# Designing a nanobody against a Dimargaris peptidylprolyl isomerase

The target was a peptidylprolyl isomerase from Dimargaris cristalligena, possibly a single domain of the full protein. The site was a face of beta strands and adjoining loops, with hydrophobic side chains in the middle and charged ones around the rim.

Target sequence: MGVDIKTIAEGYGPNPKQGQTVTIHYTSILPNGSKFDSSHDRNCPSSFVVGRGKVIRGWEEAVLKMKKGGKAWLTVTPDYGFGSRGSLPIIPPNSKLIFDFELIDIK

Starting nanobody: QVQLQESGGGLVQAGGSLRLSCAASGSLSGVFSMTWYRQAPGKQREWVATMFKYGITEYASSVEGRFTLSRDNAKNTVYLQMNSLKPEDTAVYYCNLKKDGRDYWGQGTQVTVSS

In silico complex, binder last:
Amino acid sequence: MGVDIKTIAEGYGPNPKQGQTVTIHYTSILPNGSKFDSSHDRNCPSSFVVGRGKVIRGWEEAVLKMKKGGKAWLTVTPDYGFGSRGSLPIIPPNSKLIFDFELIDIK
Amino acid sequence: QVQLQESGGGLVQAGGSLRLSCAASGSLSGVFSMTWYRQAPGKQREWVATMFKYGITEYASSVEGRFTLSRDNAKNTVYLQMNSLKPEDTAVYYCNLKKDGRDYWGQGTQVTVSS
């Protein structure tokens, strides 16, 4: 339950900690293979402070288990994503979400 | 530039099994996903199952536990093993391949499950 992490590349160094800023590239995917969001499409990585509740719970928990330079395929249950409400019209209610995730930097 | 050919459809009694194949004309290297959809008469096309790169699979709730994806990279083919078939599974099944930002579709194969 929650987030499943399939490690594609492990990376190096320590895992991020609460309060640190992580910088990531990602592609967000529905179970049918449809992309709905990607930092690559903006040509700009995304950053957030770990533990501030600014991103879905699945991301918060996943980055704590990753290392700088790591790549992972994340599968996030609805309760760790957008829940029973979803985010219409793009994300239906009770959607499992998939992310192609790369942790670029930890500061 | 990628061609897909579905096969393995047919008539089967309820409770039976079929294995569908989706063969690609070229290498599956670099393929983002291969997805099965189905469309019954008078209904909208419905997602069934997806195999992503790295071998990760996802299934619609209506088929989970009964349908299983697998692939043979040497034959550039993805399989959908369909067990415990129900009349509700009757549909034309389509294979979709996503590669290099493009979608490729097969022609479909008919699956008919009699009661």

Residues are numbered sequentially along each chain, not by an antibody scheme. All structures and binding outcomes here were predicted by computer, and none was measured. A script chose the mutations, and each trial was built on and compared with the incumbent, the best design up to that point.

## CDR1, CDR3 and the loop around the target's Gly33

Trial 1 put serine in place of Thr35 in the binder's CDR1 and aspartate in place of Gly101 in CDR3. The threonine had only grazed the target's Asn32, and the glycine had made no lasting contact. The pair was predicted to outperform the starting design and became the incumbent. Ser35 still only grazed Asn32, while Asp101 formed a salt bridge with the target's Lys35, despite lying near the like-charged Asp41. That bridge was the likeliest source of the gain, although neither mutation was tested alone.

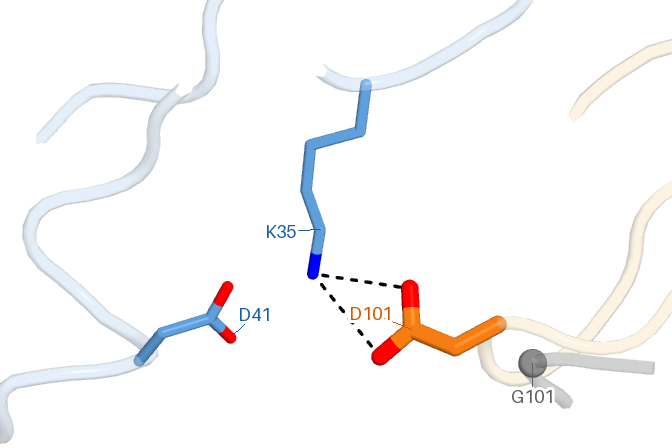
Aspartate in place of Gly101 beside the target's Lys35 and Asp41, with the old side chain gray, the new one orange and target residues blue, as in all close-ups. Only one of the repeated predictions is pictured each time, with dashes for its possible hydrogen bonds; only those that persist from model to model count as bonds in the text.

Trial 2 placed glutamate at the binder's Thr50 in CDR2 and asparagine at Lys98 in CDR3. The threonine had hydrogen-bonded to the backbone of the target's Pro31 and rested against Asn32, while the lysine had lain against Gly33. Our calculations indicated that the pair strongly disfavored complex formation, and it was dropped. No reliable binding arrangement emerged. Glutamate is longer than threonine and cannot normally donate a hydrogen bond, so it may have fitted poorly against the target's backbone.

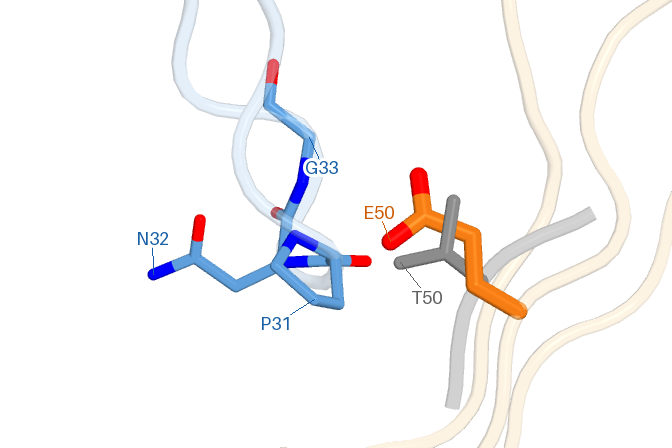
Glutamate in place of Thr50, with the target's Pro31, Asn32 and Gly33.

Trial 3 tested leucine in place of the binder's Phe32, a CDR1 residue that had touched the target's Ile29, Gly33 and Trp73. Put simply, the mutation was predicted to make the binder stick more tightly, and it was kept. Leu32 touched only Ile29. Elsewhere, the binder's Ser35 gained a hydrogen bond to the backbone of the target's Asn32, its Lys98 reached the target's Ser34, and its Glu58 lost contact with the target's Ile98. Removing the ring may have let neighboring residues settle closer to the loop.

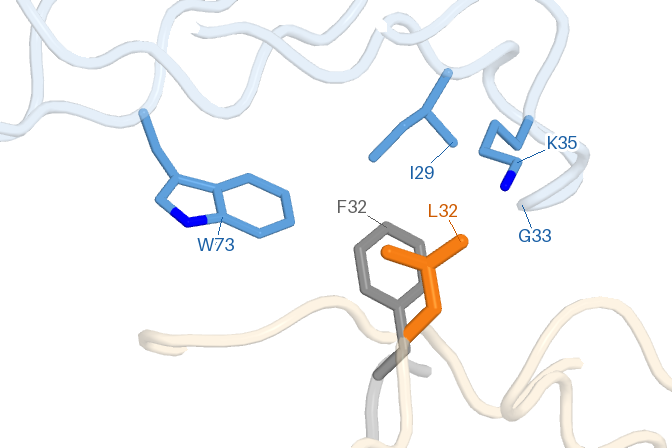
Leucine in place of Phe32, with the target's Ile29, Gly33, Lys35 and Trp73.

Trial 4 introduced lysine in place of the binder's Leu32 and proline in place of Lys98. The leucine had rested on the target's Ile29, and the outgoing lysine on Gly33 and Ser34. In the predictions this variant beat the incumbent and replaced it. Lys32 lay along the target's Thr27, Ile29 and Trp73 and formed a salt bridge with Asp100, while Pro98 only brushed Gly33. Lysine seemed well suited to a hydrophobic patch with an acid at its edge, having a hydrocarbon stem and a charged tip. Proline may also have helped by stiffening CDR3.

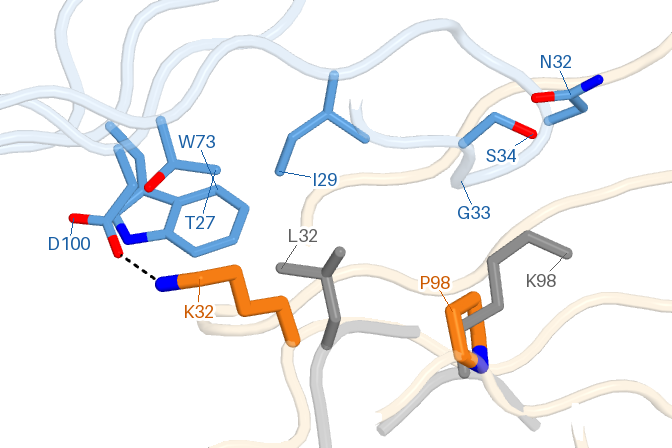
Lysine in place of Leu32 and proline in place of Lys98, with target residues including Thr27, Ile29, Gly33, Trp73 and Asp100.

## CDR2 and its CDR1 neighbors

Trial 5 put arginine in place of the binder's Ser35 and tryptophan in place of Tyr54 in CDR2. The serine had bonded to the backbone of the target's Asn32. The tyrosine had lain against Lys6, Ile8 and Trp73, with a backbone hydrogen bond to Lys6. The calculations weighed heavily against complex formation, so the pair was discarded. The binder could not be placed with confidence. Both replacements were larger, and either could have crowded the interface.

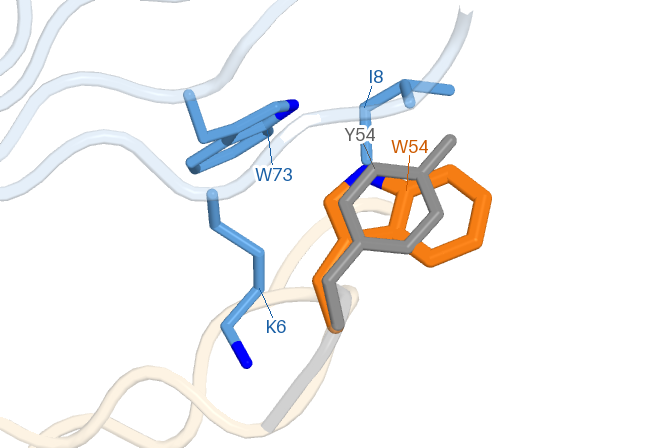
Tryptophan in place of Tyr54, with the target's Lys6, Ile8 and Trp73.

Trial 6 tried leucine in place of the binder's Thr50 and tryptophan in place of Glu58, both in CDR2. Thr50 had bonded to the backbone of the target's Pro31, and Glu58 had touched Pro31 and formed a salt bridge with Lys96. The binder was expected to stick far less tightly, and the incumbent stayed. The model found no dependable pose, plausibly because two polar partners had given way to bulkier groups unable to reproduce their bonds.

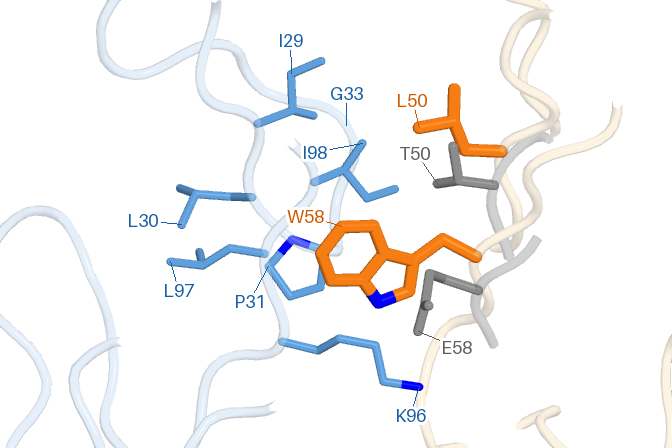
Tryptophan in place of Glu58 and leucine in place of Thr50, with target residues including Pro31, Gly33, Lys96 and Ile98.

Trial 7 placed leucine at the binder's Lys32 and threonine at Ser35. The lysine had spanned the target's Thr27, Ile29 and Trp73 and paired with Asp100, and the serine had bonded to the Asn32 backbone. This set was predicted to underperform the incumbent by a wide margin and was rejected. Leu32 touched Ile29 and Trp73 but lost Thr27 and the salt bridge, whereas Thr35 kept the hydrogen bond. The missing charge was therefore the more apparent cause.

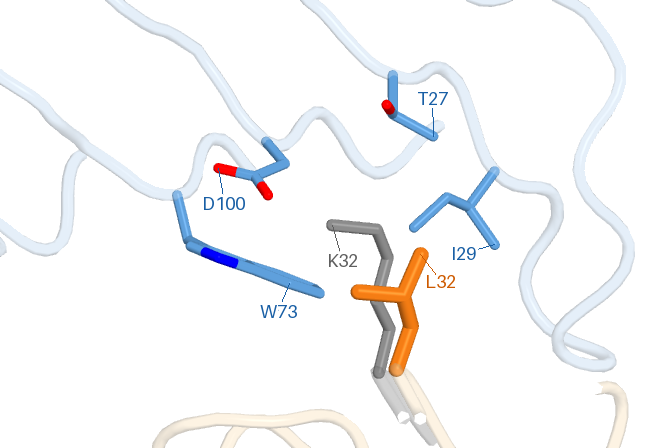
Leucine in place of Lys32, with the target's Thr27, Ile29, Trp73 and Asp100.

Trial 8 put isoleucine in place of both Thr50 and Glu58, the binder's partners for the target's Pro31 backbone and Lys96. Our calculations indicated that complex formation was much less favorable, and neither mutation was kept. There was no trustworthy pose to inspect. Isoleucine is branched like threonine but has no hydroxyl, which suggested that shape alone was insufficient, although the loss of the glutamate could equally have been responsible.

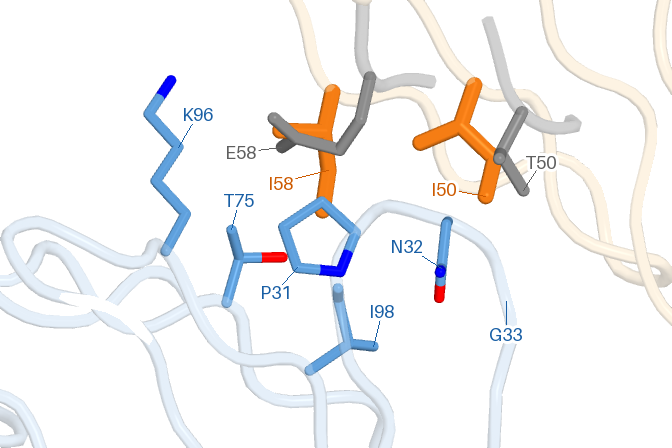
Isoleucine in place of both Glu58 and Thr50, with target residues including Pro31, Asn32, Lys96 and Ile98.

Trial 9 combined phenylalanine in place of the binder's Lys32 with threonine in place of Ser35, changing the partners of the target's Asp100 and Asn32 backbone. In plain terms, the modelled grip was far weaker, and the variant was set aside. Thr35 kept the hydrogen bond, but Phe32 touched only the target's Ile29, and the binder's Asp101 no longer paired with the target's Lys35. The ring may have shifted the binder as well as removing a charge. Because threonine was also present in trial 7, a cost from its extra methyl group could not be excluded.

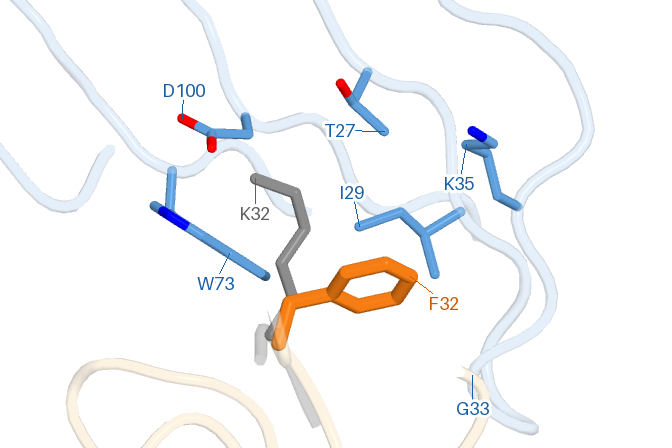
Phenylalanine in place of Lys32, with target residues including Ile29, Lys35, Trp73 and Asp100.

## The strand face around the target's Trp73

Trial 10 introduced arginine in place of the binder's Phe52 in CDR2 and asparagine in place of Asp101. Phe52 had nestled among the target's Ile29, Pro31, Gly33, Trp73 and Ile98, while Asp101 had paired with Lys35. The variant fell far below the incumbent in the predictions and was not retained. Its position on the target was unresolved. Pushing a charge into a hydrophobic patch was probably costly, and neutralizing the aspartate may have added to the loss.

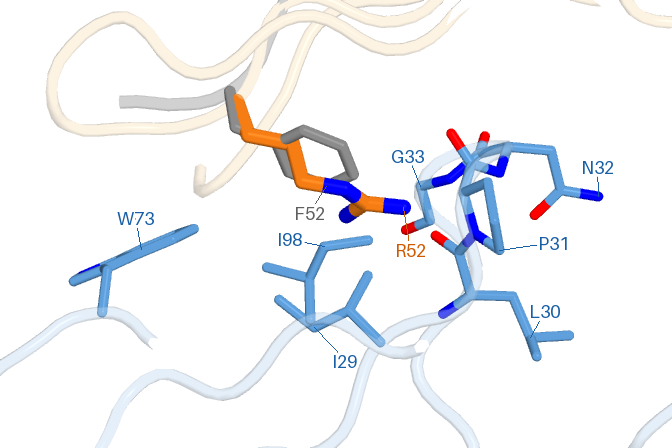
Arginine in place of Phe52, laid onto the earlier design's pose, with target residues including Ile29, Pro31, Trp73 and Ile98.

Trial 11 tested aspartate in place of the binder's Phe52 and tryptophan in place of Tyr54. Both original rings had touched the target's Trp73, with Tyr54 extending to Lys6 and Ile8. The calculations strongly disfavored this complex, and the incumbent remained. No convincing pose was found. A short, charged aspartate was unlikely to cover the hydrophobic patch. Tryptophan at position 54 was again paired with another mutation, so its own effect stayed unknown.

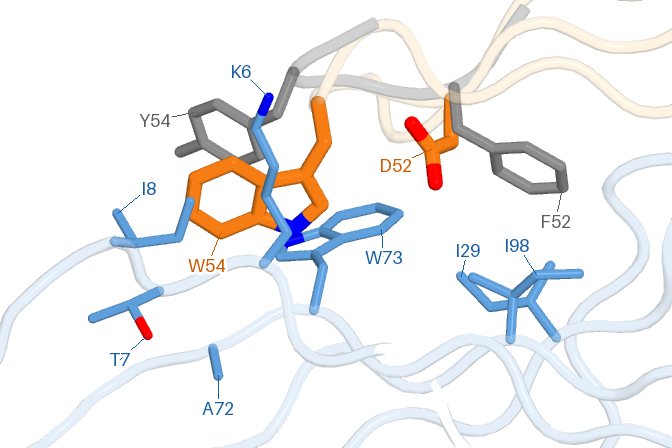
Tryptophan in place of Tyr54 and aspartate in place of Phe52, laid onto the earlier design's pose, with target residues including Lys6, Ile8, Ile29, Trp73 and Ile98.

Trial 12 put arginine alone in place of the binder's Tyr54, which had touched the target's Lys6, Ile8 and Trp73. Put simply, the binder was predicted to hold on less tightly, and the mutation was dropped. Arg54 still lay against Lys6 and Ile8 but lost Trp73 and the backbone hydrogen bond. A flexible, positive side chain beside the target's lysine was probably a poor substitute for the ring.

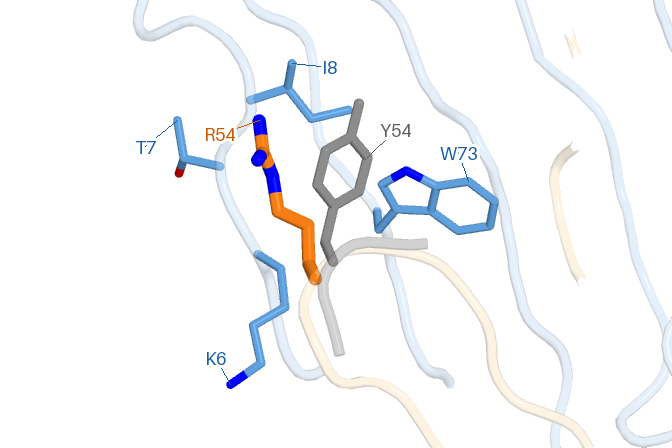
Arginine in place of Tyr54, with the target's Lys6, Thr7, Ile8 and Trp73.

Trial 13 tried leucine in place of the binder's Phe52, the ring that reached from the target's Pro31 loop to Trp73 and Ile98. Its predicted standing was far below the incumbent's, so phenylalanine stayed. Leu52 kept the target's Trp73 and Ile98 but lost Ile29, Pro31 and Gly33. The binder's Glu58 gained contact with the target's Ile98, but its Lys32 slipped off Thr27 and Trp73, and its Asp101 lost the salt bridge. Hydrophobicity alone was evidently insufficient, and the broad ring appeared to hold the rest of the interface in position.

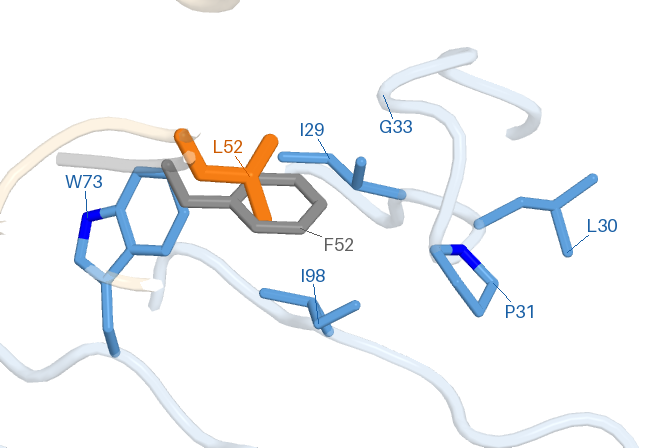
Leucine in place of Phe52, with target residues including Ile29, Pro31, Gly33, Trp73 and Ile98.

Trial 14 placed glycine at the binder's Tyr54, removing the side chain that had covered the target's Lys6, Ile8 and Trp73. Our calculations indicated that this disfavored complex formation, and it was not carried forward. Gly54 only skimmed Lys6 and Trp73, without the backbone hydrogen bond. As with arginine, the loss was clear but smaller than that from leucine at position 52, suggesting a supporting role for the tyrosine.

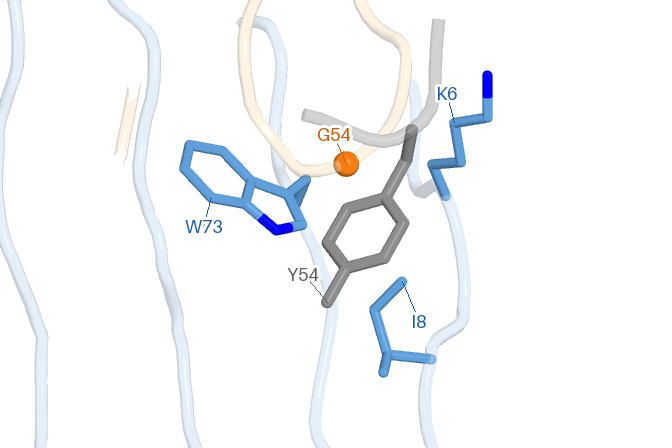
Glycine in place of Tyr54, with the target's Lys6, Ile8 and Trp73.

Trial 15 put leucine in place of the binder's Lys32 and isoleucine in place of Phe52. Both had touched the target's Ile29 and Trp73, and the lysine had also paired with Asp100. The binder was predicted to stick much less tightly, and the pair was rejected. Leu32 lacked the salt bridge, and Ile52 reached only the target's Trp73 and Ile98. The binder's Thr50 gained a hydrogen bond to the target's Asn32 backbone and its Glu58 touched Ile98, but these apparently could not make up for the charge and the ring.

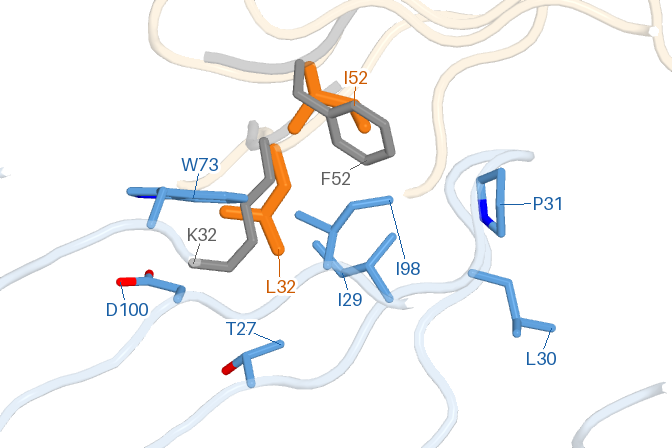
Isoleucine in place of Phe52 and leucine in place of Lys32, with target residues including Ile29, Pro31, Trp73, Ile98 and Asp100.

## The margins of the hydrophobic patch

Trial 16 introduced tryptophan in place of the binder's Thr50 and aspartate in place of Lys53 in CDR2. The threonine had bonded to the target's Pro31 backbone, and the lysine had leaned on Trp73. This set was computed to trail the incumbent badly and was discarded. The model could not settle on a pose. Tryptophan may have been too large beside the loop, and aspartate may have been repelled by the target's Asp100, which Lys53 had paired with in the starting design.

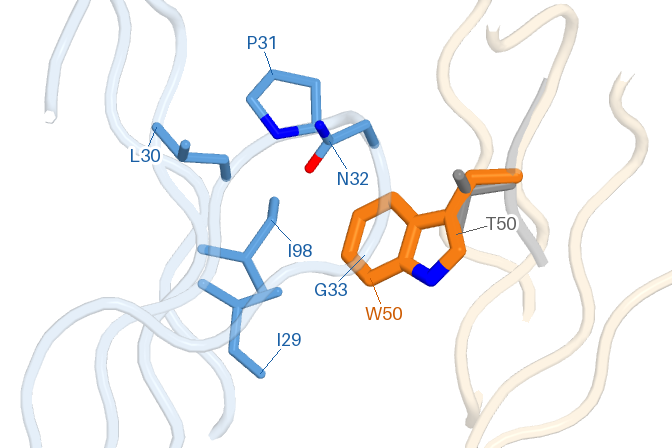
Tryptophan in place of Thr50, with target residues including Ile29, Pro31, Asn32 and Gly33.

Trial 17 put tryptophan in place of both Lys53 and Asp101, binder residues that had met the target's Trp73 and Lys35 respectively. The calculations indicated much less favorable complex formation, and the incumbent stood. Trp53 found no stable contact. Trp101 lay against the target's Lys35 and Asp41 and hydrogen-bonded to Asp41, but this seemingly did not offset the loss of the salt bridge and of the lysine's contact with Trp73.

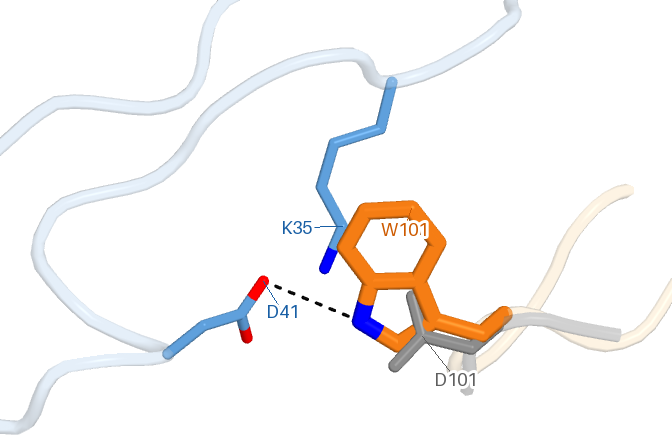
Tryptophan in place of Asp101, with the target's Lys35 and Asp41.

## The interface as a whole

The best design came from trial 4 and carried lysine in place of Phe32, serine in place of Thr35, proline in place of Lys98 and aspartate in place of Gly101. It was predicted to bind far better than the starting nanobody, with a confidently modelled interface.

Final nanobody: QVQLQESGGGLVQAGGSLRLSCAASGSLSGVKSMSWYRQAPGKQREWVATMFKYGITEYASSVEGRFTLSRDNAKNTVYLQMNSLKPEDTAVYYCNLPKDDRDYWGQGTQVTVSS

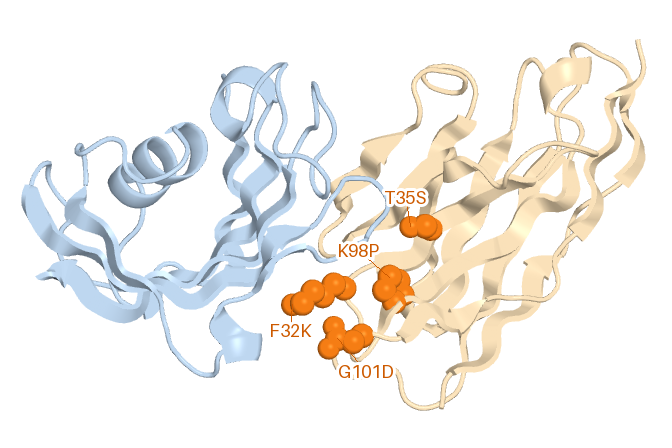
The whole final complex, with the target pale blue, the binder pale orange and the side chains that differ from the start shown as orange spheres.

The predictions favored an aromatic core on the target's Ile29, Pro31, Trp73 and Ile98. The binder's Phe52 was central to it, and Tyr54 extended it toward the target's Lys6 and Ile8. The binder's Lys53 and Ile56 also touched Trp73, and its framework Trp47 covered Pro31 and Asn32, although Trp47 and Ile56 were never varied.

Around that core, the predictions favored complementary charges: binder Lys32 for target Asp100, binder Glu58 for target Lys96, and binder Asp101 for target Lys35. The loop backbone at the target's Pro31 and Asn32 was best served by small hydroxyl-bearing residues, the binder's Thr50 and Ser35. These preferences rested on paired mutations and were less certain individually.

The computed results argued against charged or smaller aliphatic residues at binder position 52, arginine or glycine at 54, bulky residues at 35 or 50, and hydrophobic replacements for the salt-bridging side chains.